The target was an X8 domain-containing protein from Asteraceae: MESRSLSLCFFSFLIVCSIYVEGKEWCVAQTHVSEERLIQFMNDKCLYIDCRPITWGGSCYEPNTVQNHASYAIDLNFRVNGECDPSFATIAVTDPSFRSCVYP

The starting binder was a nanobody, numbered sequentially along its chain: QVQLQESGGGLVQPGGSLRLSCAASGFTSNKYVLSWVRQAPGEGREWVSSIMFTIDLPFYAKSVKGRFTIARDNVKNTLYLLMDSLKSDDTAVYYCAKLKSSSSDEYDSWGQGTQVTVSS

Predicted starting complex, target first:
């Protein structure tokens, strides 16, 4: 987990360089994106990232919806590859994990 | 090249069932998403169901979930759509289609379609 910037600058000609606290971010699926677009994302990426949590019996399988499964896969891809494509995804600053489903 | 041919459509009363088949050939890998897409008269195409070949994960549109089942038969290389509890709103031409492998929601192969008519 990345945490807050550690320094506060105290001198008059230096800008306060650590005024901001950065929390962990996630990347999650947008609402209102076509199921086909989200399914294609999963089909493309699940060759390279571990999608077992969204398969039958996985911790992120329920609820069994395109939105739920794609949102997890989007976040996993964000964690592994650093990608969060604004055409179908968005940055979340609140942990989207729920029940047994832990977003990395 | 993937080739797709639908069959099994017909006329059925409300509450009835049909099984659509999609004879598929030309698969060289498990990377293709196949979908059922329908088009009612005078309307645009509506996604119905997909099954991924990279992992065994079927998906359904909200309008058909709980009533329709997508399945595959590896021996016959055939994809199925089992339609139960049919309604007049299900009347459409049903297509089997292959999603393009790019990051778009476009299809790059289509079957000829099979007509399903649910008449009161």
């Amino acid at each position: 987990m990345e945490s807050r910037s550690l320094s506060l600058c105290f001198f008059s000609f230096l800008i306060v360089c650590s005024i901001y606290v950065e929390g962990k971010e996630w990347c999650v699926a947008q609402t209102h994106v076509s199921e086909e677009r989200l399914i294609q994302f999963m089909n493309d990426k699940c060759l390279y990232i571990d999608c077992r949590p969204i398969t039958w019996g996985g911790s992120c399988y329920e609820p069994n919806t395109v939105q739920n499964h794609a949102s997890y896969a989007i976040d996993l891809n964000f964690r592994v590859n650093g990608e969060c494509d604004p055409s179908f995804a968005t940055i979340a600053v609140t942990d989207p994990s729920f029940r047994s489903c832990v977003y990395p | 090249q993937v080739q797709l041919q639908e069959s099994g459509g017909g006329l059925v009363q409300p509450g009835g069932s049909l099984r659509l088949s999609c004879a598929a050939s030309g698969f060289t890998s498990n990377k293709y998403v196949l979908s059922w897409v329908r088009q009612a008269p005078g309307e645009g195409r509506e996604w119905v169901s997909s099954i991924m070949f990279t992992i065994d994960l079927p998906f359904y549109a909200k309008s058909v979930k709980g009533r329709f089942t997508i399945a595959r038969d590896n021996v016959k290389n055939t994809l199925y759509l089992l339609m139960d509890s049919l309604k007049s709103d299900d009347t459409a031409v049903y297509y089997c289609a292959k999603l393009k492998s790019s990051s778009s929601d476009e299809y790059d192969s289509w079957g000829q379609g099979t007509q399903v008519t649910v008449s009161s």

All structures and effects of edits described here were computed predictions, not measurements.

The first variant, M52W/L57V, changed two residues in the binder's CDR2 loop. Met52 lay against target Met42 and Asn43, and Leu57 against target Ile54 and His69. The pair was predicted to bind more weakly than the start, and the binder could not be placed reliably. Tryptophan may have crowded its site, or valine fallen short of its partners, but the effects could not be separated.

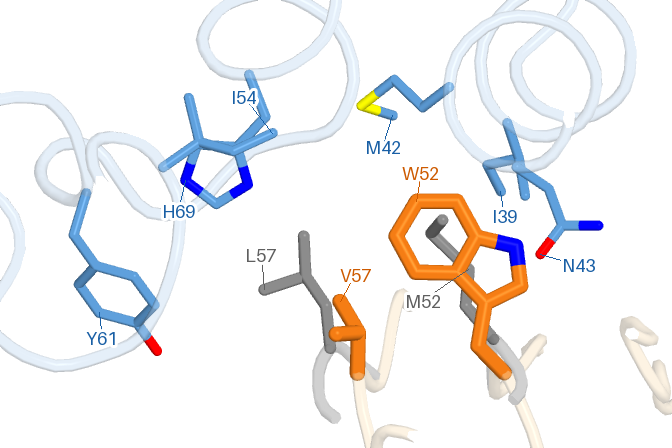
M52W/L57V laid onto the earlier pose near target Met42, Asn43, Ile54 and His69, with old side chains gray, new ones orange and target residues blue. The close-ups each come from a single predicted structure, whose polar contacts are dashed; the description keeps to bonds found in a majority of the models.

K31W replaced a CDR1 lysine that touched target Leu47 and made a backbone hydrogen bond to target Asn43. The modelled interface deteriorated, leaving the new contacts uncertain. Tryptophan can offer the same backbone bond, so the difficulty probably lay in fitting a rigid ring where a flexible chain had been.

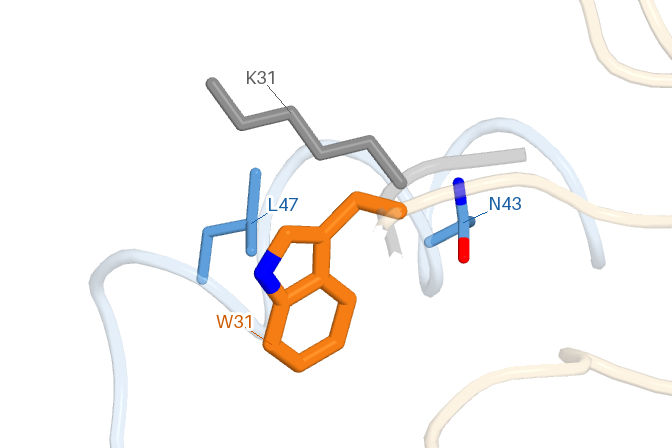
K31W laid onto the earlier pose, beside target Asn43 and Leu47.

In CDR2, Thr54 hydrogen-bonded to target Asn43 and touched both it and Leu47. The edit T54R was expected to help greatly, and it gave the best design so far. Arginine kept the Leu47 contact and reached the backbone of target Cys46 with a hydrogen bond. Elsewhere, binder Trp47 gained contact with target Val66, and binder Leu99 with target Ile39 and Gln40. The longer side chain may have let the whole binder sit more snugly against the target's helices.

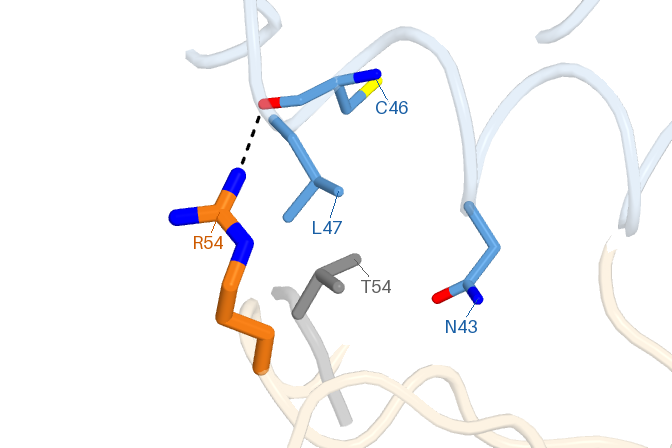
T54R with target Asn43, Cys46 and Leu47.

With Arg54 carried forward, S102G removed a CDR3 side chain that only grazed target Gln40. Predicted binding became much weaker, and no dependable arrangement of the complex emerged. So faint a contact did not explain the loss, though glycine's extra backbone freedom may have loosened the loop.

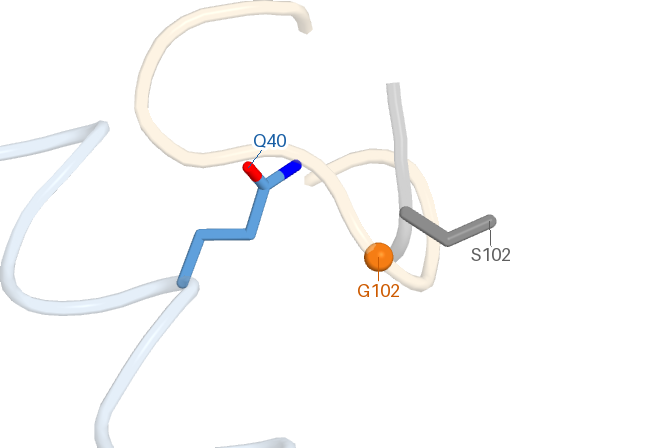
S102G laid onto the earlier pose, near target Gln40.

S102G/S103P combined the same edit with a change to the neighbouring serine, which also skimmed target Gln40. This variant was predicted to bind more tightly and became the best design so far. Gly102 formed a backbone hydrogen bond to target Gln40, and Pro103 lightly touched target Arg37 and Gln40, although binder Arg54 lost its bond to target Cys46. Proline restricts the backbone and may have steadied a turn that glycine made possible. It rescued the glycine edit, but was never tested alone.

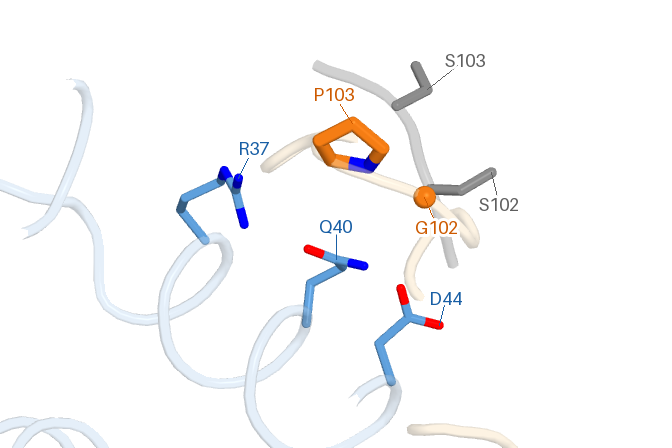
S102G/S103P with target Arg37, Gln40 and Asp44.

On the design now carrying T54R/S102G/S103P, V33F enlarged a CDR1 valine nestled against target Ile39 and Asn43. The modelled interface deteriorated sharply, and the binder's position became uncertain. There was probably too little room against the target helix for an aromatic ring.

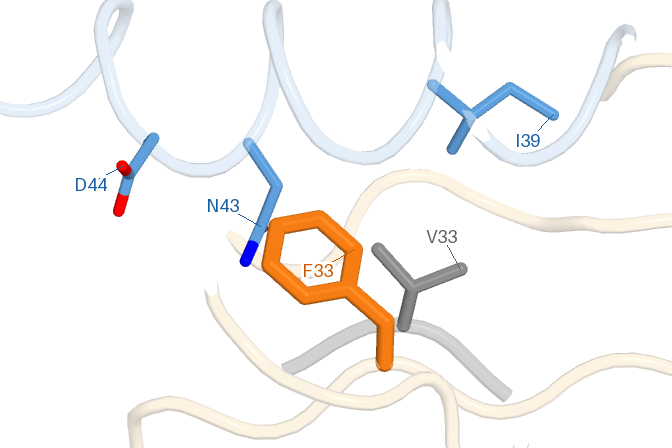
V33F laid onto the earlier pose, near target Ile39, Asn43 and Asp44.

P103T exchanged the new CDR3 proline, at the fringe of target Arg37 and Gln40, for threonine. The edit was expected to hurt badly. Threonine kept both light contacts and added another with target Asp44, so the contacts did not account for the result. This supported the idea that proline mattered through loop shape.

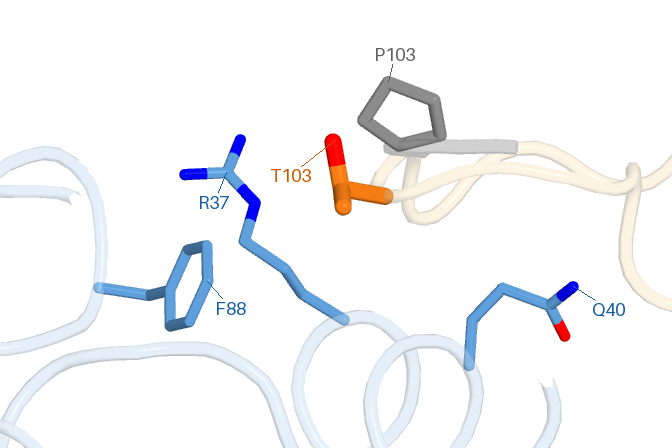
P103T with target Arg37, Gln40 and Phe88.

V33N put a polar amide in place of the binder valine that met target Ile39 and Asn43. Much weaker binding was predicted, with no trustworthy placement of the binder. Asparagine is close to valine in size, which suggested that the site also needed a nonpolar surface to face the target's isoleucine.

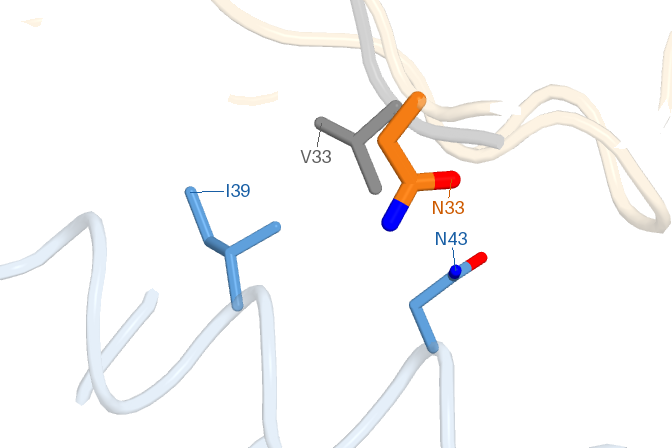
V33N laid onto the earlier pose, beside target Ile39 and Asn43.

V33I added just one carbon to the same valine, keeping a branched hydrocarbon opposite target Ile39 and Asn43. Again the modelled interface deteriorated severely, and its contacts could not be assigned with confidence. Together, the three replacements pointed to a tight space that accepted neither polarity nor extra bulk.

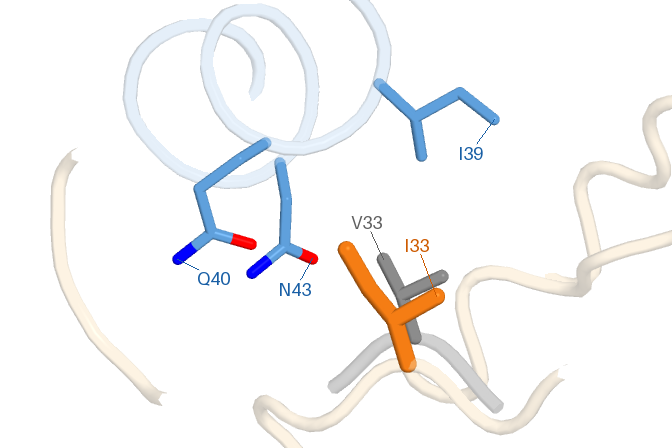
V33I with target Ile39, Gln40 and Asn43.

D105N neutralized a CDR3 aspartate that hydrogen-bonded to target Ser34 and rested against target Glu36 and Arg37. The variant was predicted to bind far more weakly. Asparagine retained only the Glu36 contact, and binder Leu99 parted from target Ile39. Because the two side chains have nearly the same shape, the carboxylate probably mattered, both as a hydrogen-bond acceptor and as a negative charge near the target's arginine.

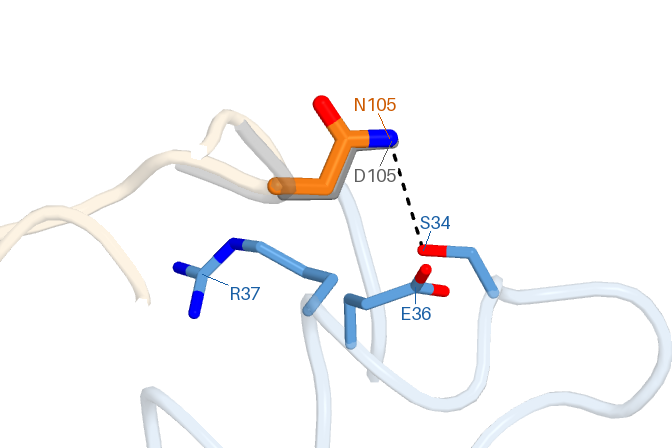
D105N with target Ser34, Glu36 and Arg37.

Next door in CDR3, S104L replaced a serine that brushed target Glu36, Arg37 and Gln40. This was expected to hurt considerably. Leucine kept only a faint contact with Gln40, and binder Leu99 lost target Ile39. There were gains too: binder Arg54 bonded to the target Cys46 backbone, binder Leu57 met target Tyr61, and the binder's Pro103 backbone bonded to target Arg37. These did not compensate, perhaps because a bulky hydrophobic residue suited such polar surroundings poorly.

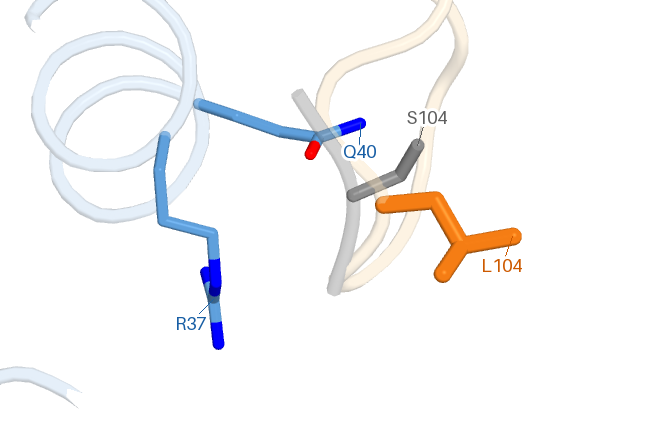
S104L with target Arg37 and Gln40.

G102L added a side chain to the CDR3 glycine whose backbone bonded to target Gln40. The modelled interface deteriorated. Leucine made contact with target Gln40, Phe41 and Asp44, and binder Arg54 regained its bond to target Cys46, but the backbone bond to Gln40 disappeared. That bond, or the loop shape behind it, seemed worth more than the added packing.

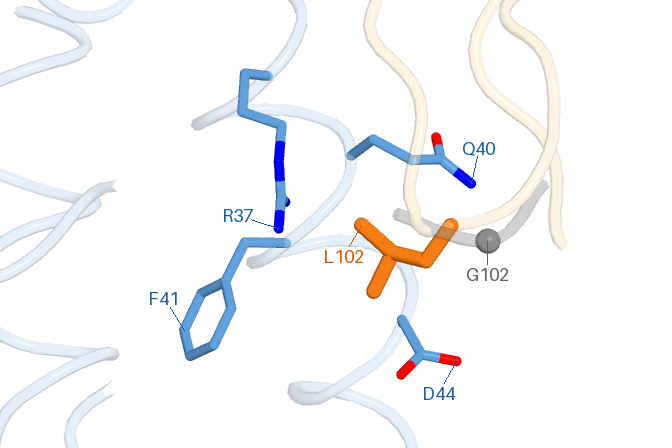
G102L with target Arg37, Gln40, Phe41 and Asp44.

R54W/D105L made two charged binder residues hydrophobic. Arg54 lay against target Leu47, while Asp105 bonded to target Ser34 and touched Glu36 and Arg37. Predicted binding fell steeply, and the complex had no well-defined geometry. Losing the carboxylate may have been enough, given D105N, but tryptophan's share was unknown.

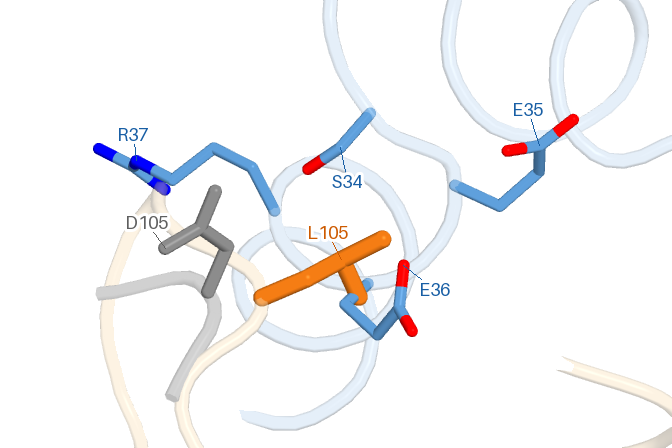
D105L laid onto the earlier pose, near target Ser34, Glu35, Glu36 and Arg37.

L57D/F59I altered two hydrophobic CDR2 residues. Leu57 touched target Ile54, and Phe59 covered target Ile39, Met42, Thr65, Val66 and His69. The combination was expected to hurt greatly, and it left the binding mode unresolved. A charge beside a nonpolar residue and the loss of a broad ring were both plausible causes.

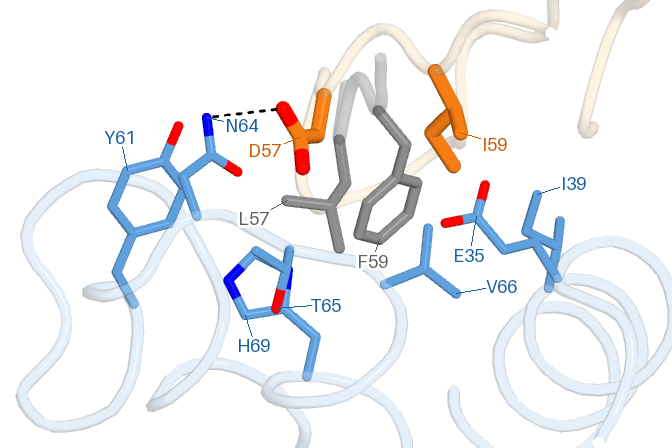
L57D/F59I with target residues including Ile39, Tyr61, Val66 and His69.

P103Y put tyrosine in place of the CDR3 proline that grazed target Arg37 and Gln40. The variant was predicted to bind more weakly. Tyr103 made a backbone hydrogen bond to target Arg37, but binder Leu99 lost contact with target Ile39. As with threonine, giving up proline's constraint probably carried a cost, which the new bond may have partly offset.

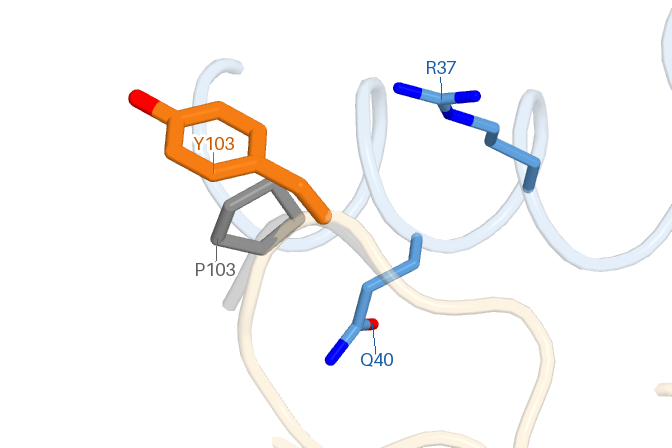
P103Y with target Arg37 and Gln40.

V33I/Y107R changed the binder valine facing target Ile39 and Asn43, along with a CDR3 tyrosine that leaned on and hydrogen-bonded to target Glu36. The modelled interface deteriorated markedly, and no reliable contacts could be read. Arginine could in principle pair with glutamate, but V33I had already been very damaging alone, so arginine's own effect stayed hidden.

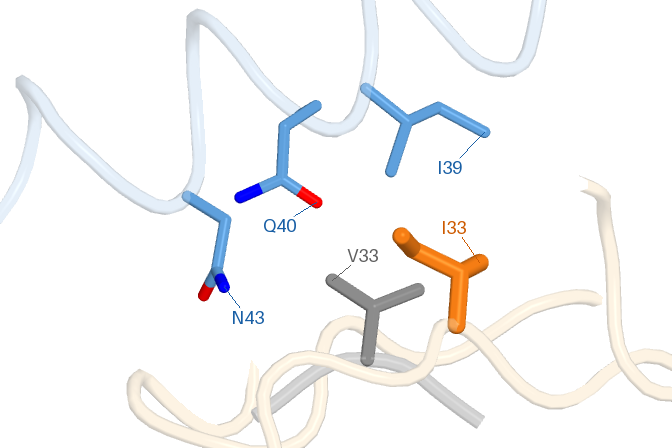
V33I with target Ile39, Gln40 and Asn43.

F59W enlarged the CDR2 ring that lay across target Ile39, Met42, Thr65, Val66 and His69. Much tighter binding was predicted, making this the best design so far. Tryptophan preserved all those contacts and added a hydrogen bond to target His69. Binder Arg54 also recovered its bond to the target Cys46 backbone, and binder Leu57 reached target Tyr61. The indole probably suited this patch because it combines a wide nonpolar face with an NH donor that phenylalanine lacks.

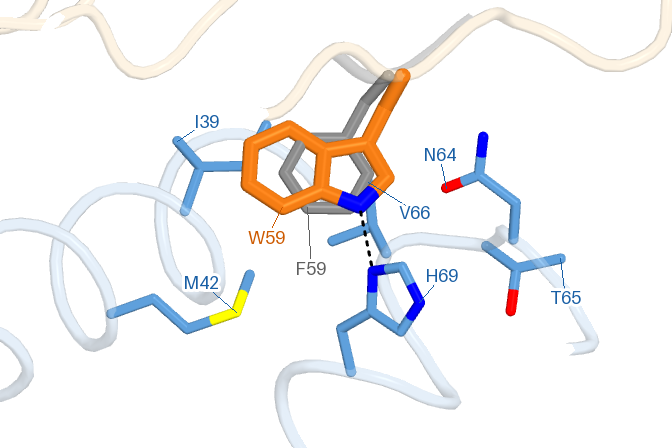
F59W with target Ile39, Met42, Asn64, Thr65, Val66 and His69.

With Trp59 retained, K31Y/Y107K changed both CDR1 and CDR3. Lys31 touched target Leu47 and bonded through its backbone to target Asn43, while Tyr107 bonded to and rested on target Glu36. The pair was expected to hurt severely, and the binder found no convincing position. An aromatic residue at 31 had been unfavorable before, and lysine may have replaced tyrosine's packing poorly, but neither edit was tested alone.

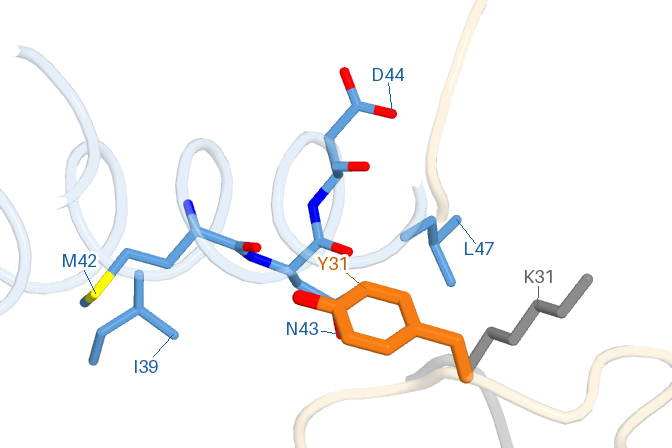
K31Y laid onto the earlier pose, near target residues including Asn43 and Leu47.

P58Q replaced a CDR2 proline in faint contact with target Asn64. Predicted binding was essentially unchanged, so the edit was not kept. Gln58 made a backbone hydrogen bond to target Asn64, and binder Met52 and Ile55 gained contacts with target Ile39 and Cys46, respectively. Binder Arg54 moved its bond from the backbone of target Cys46 to that of Asn43, while binder Lys31 and Trp59 lost packing against target Leu47 and His69. The gains and losses apparently cancelled.

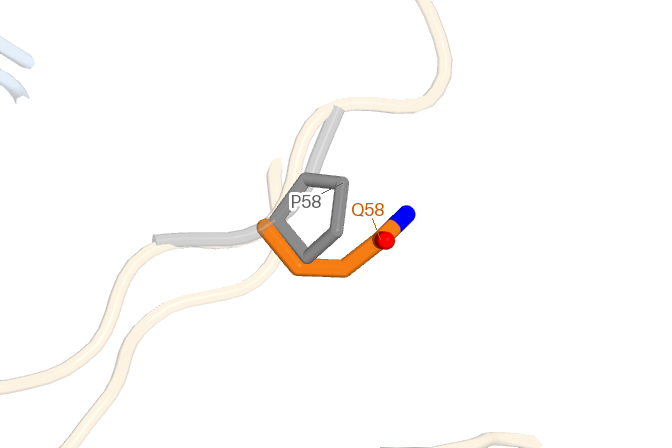
P58Q, with no target residue close enough to be drawn.

The best design overall carried T54R/F59W/S102G/S103P, had a confidently modelled interface and was predicted to bind far more tightly than the start: QVQLQESGGGLVQPGGSLRLSCAASGFTSNKYVLSWVRQAPGEGREWVSSIMFRIDLPWYAKSVKGRFTIARDNVKNTLYLLMDSLKSDDTAVYYCAKLKSGPSDEYDSWGQGTQVTVSS

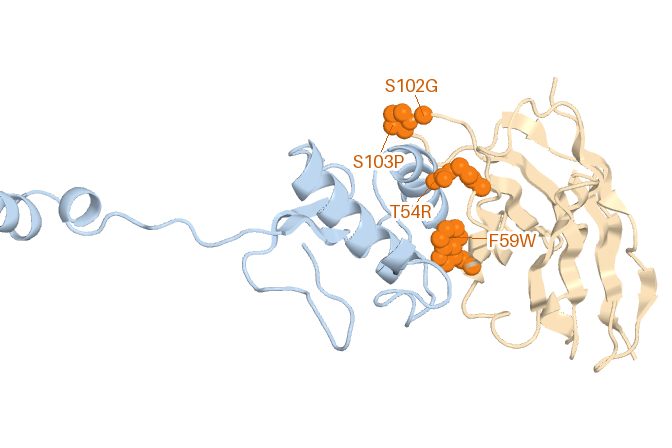
The whole final complex, with the target pale blue, the binder pale orange and side chains that differ from the start as orange spheres.

The predictions favored a binder that covered the target's nonpolar surface around Ile39, Met42 and Val66 and made hydrogen bonds around it. The largest gains came from tryptophan at binder position 59, which also bonded to target His69, and arginine at 54, which reached target Cys46 and Leu47. Binder Trp47, Met52, Leu57 and Leu99 supplied further packing, while position 33 favored the small, nonpolar valine over every replacement tried. Lysine was preferred at binder position 31, and Tyr107 provided a ring and a hydroxyl for target Glu36, though it was never changed alone.

Against the polar stretch from target Ser34 to Gln40, the predictions favored a CDR3 with Gly102 and Pro103 together, a small polar serine at 104 and a carboxylate at 105. They argued against extra bulk or polarity at binder position 33, aromatic rings at 31, leucine at 102 or 104, loss of the charge at 105, and glycine at 102 without the proline beside it.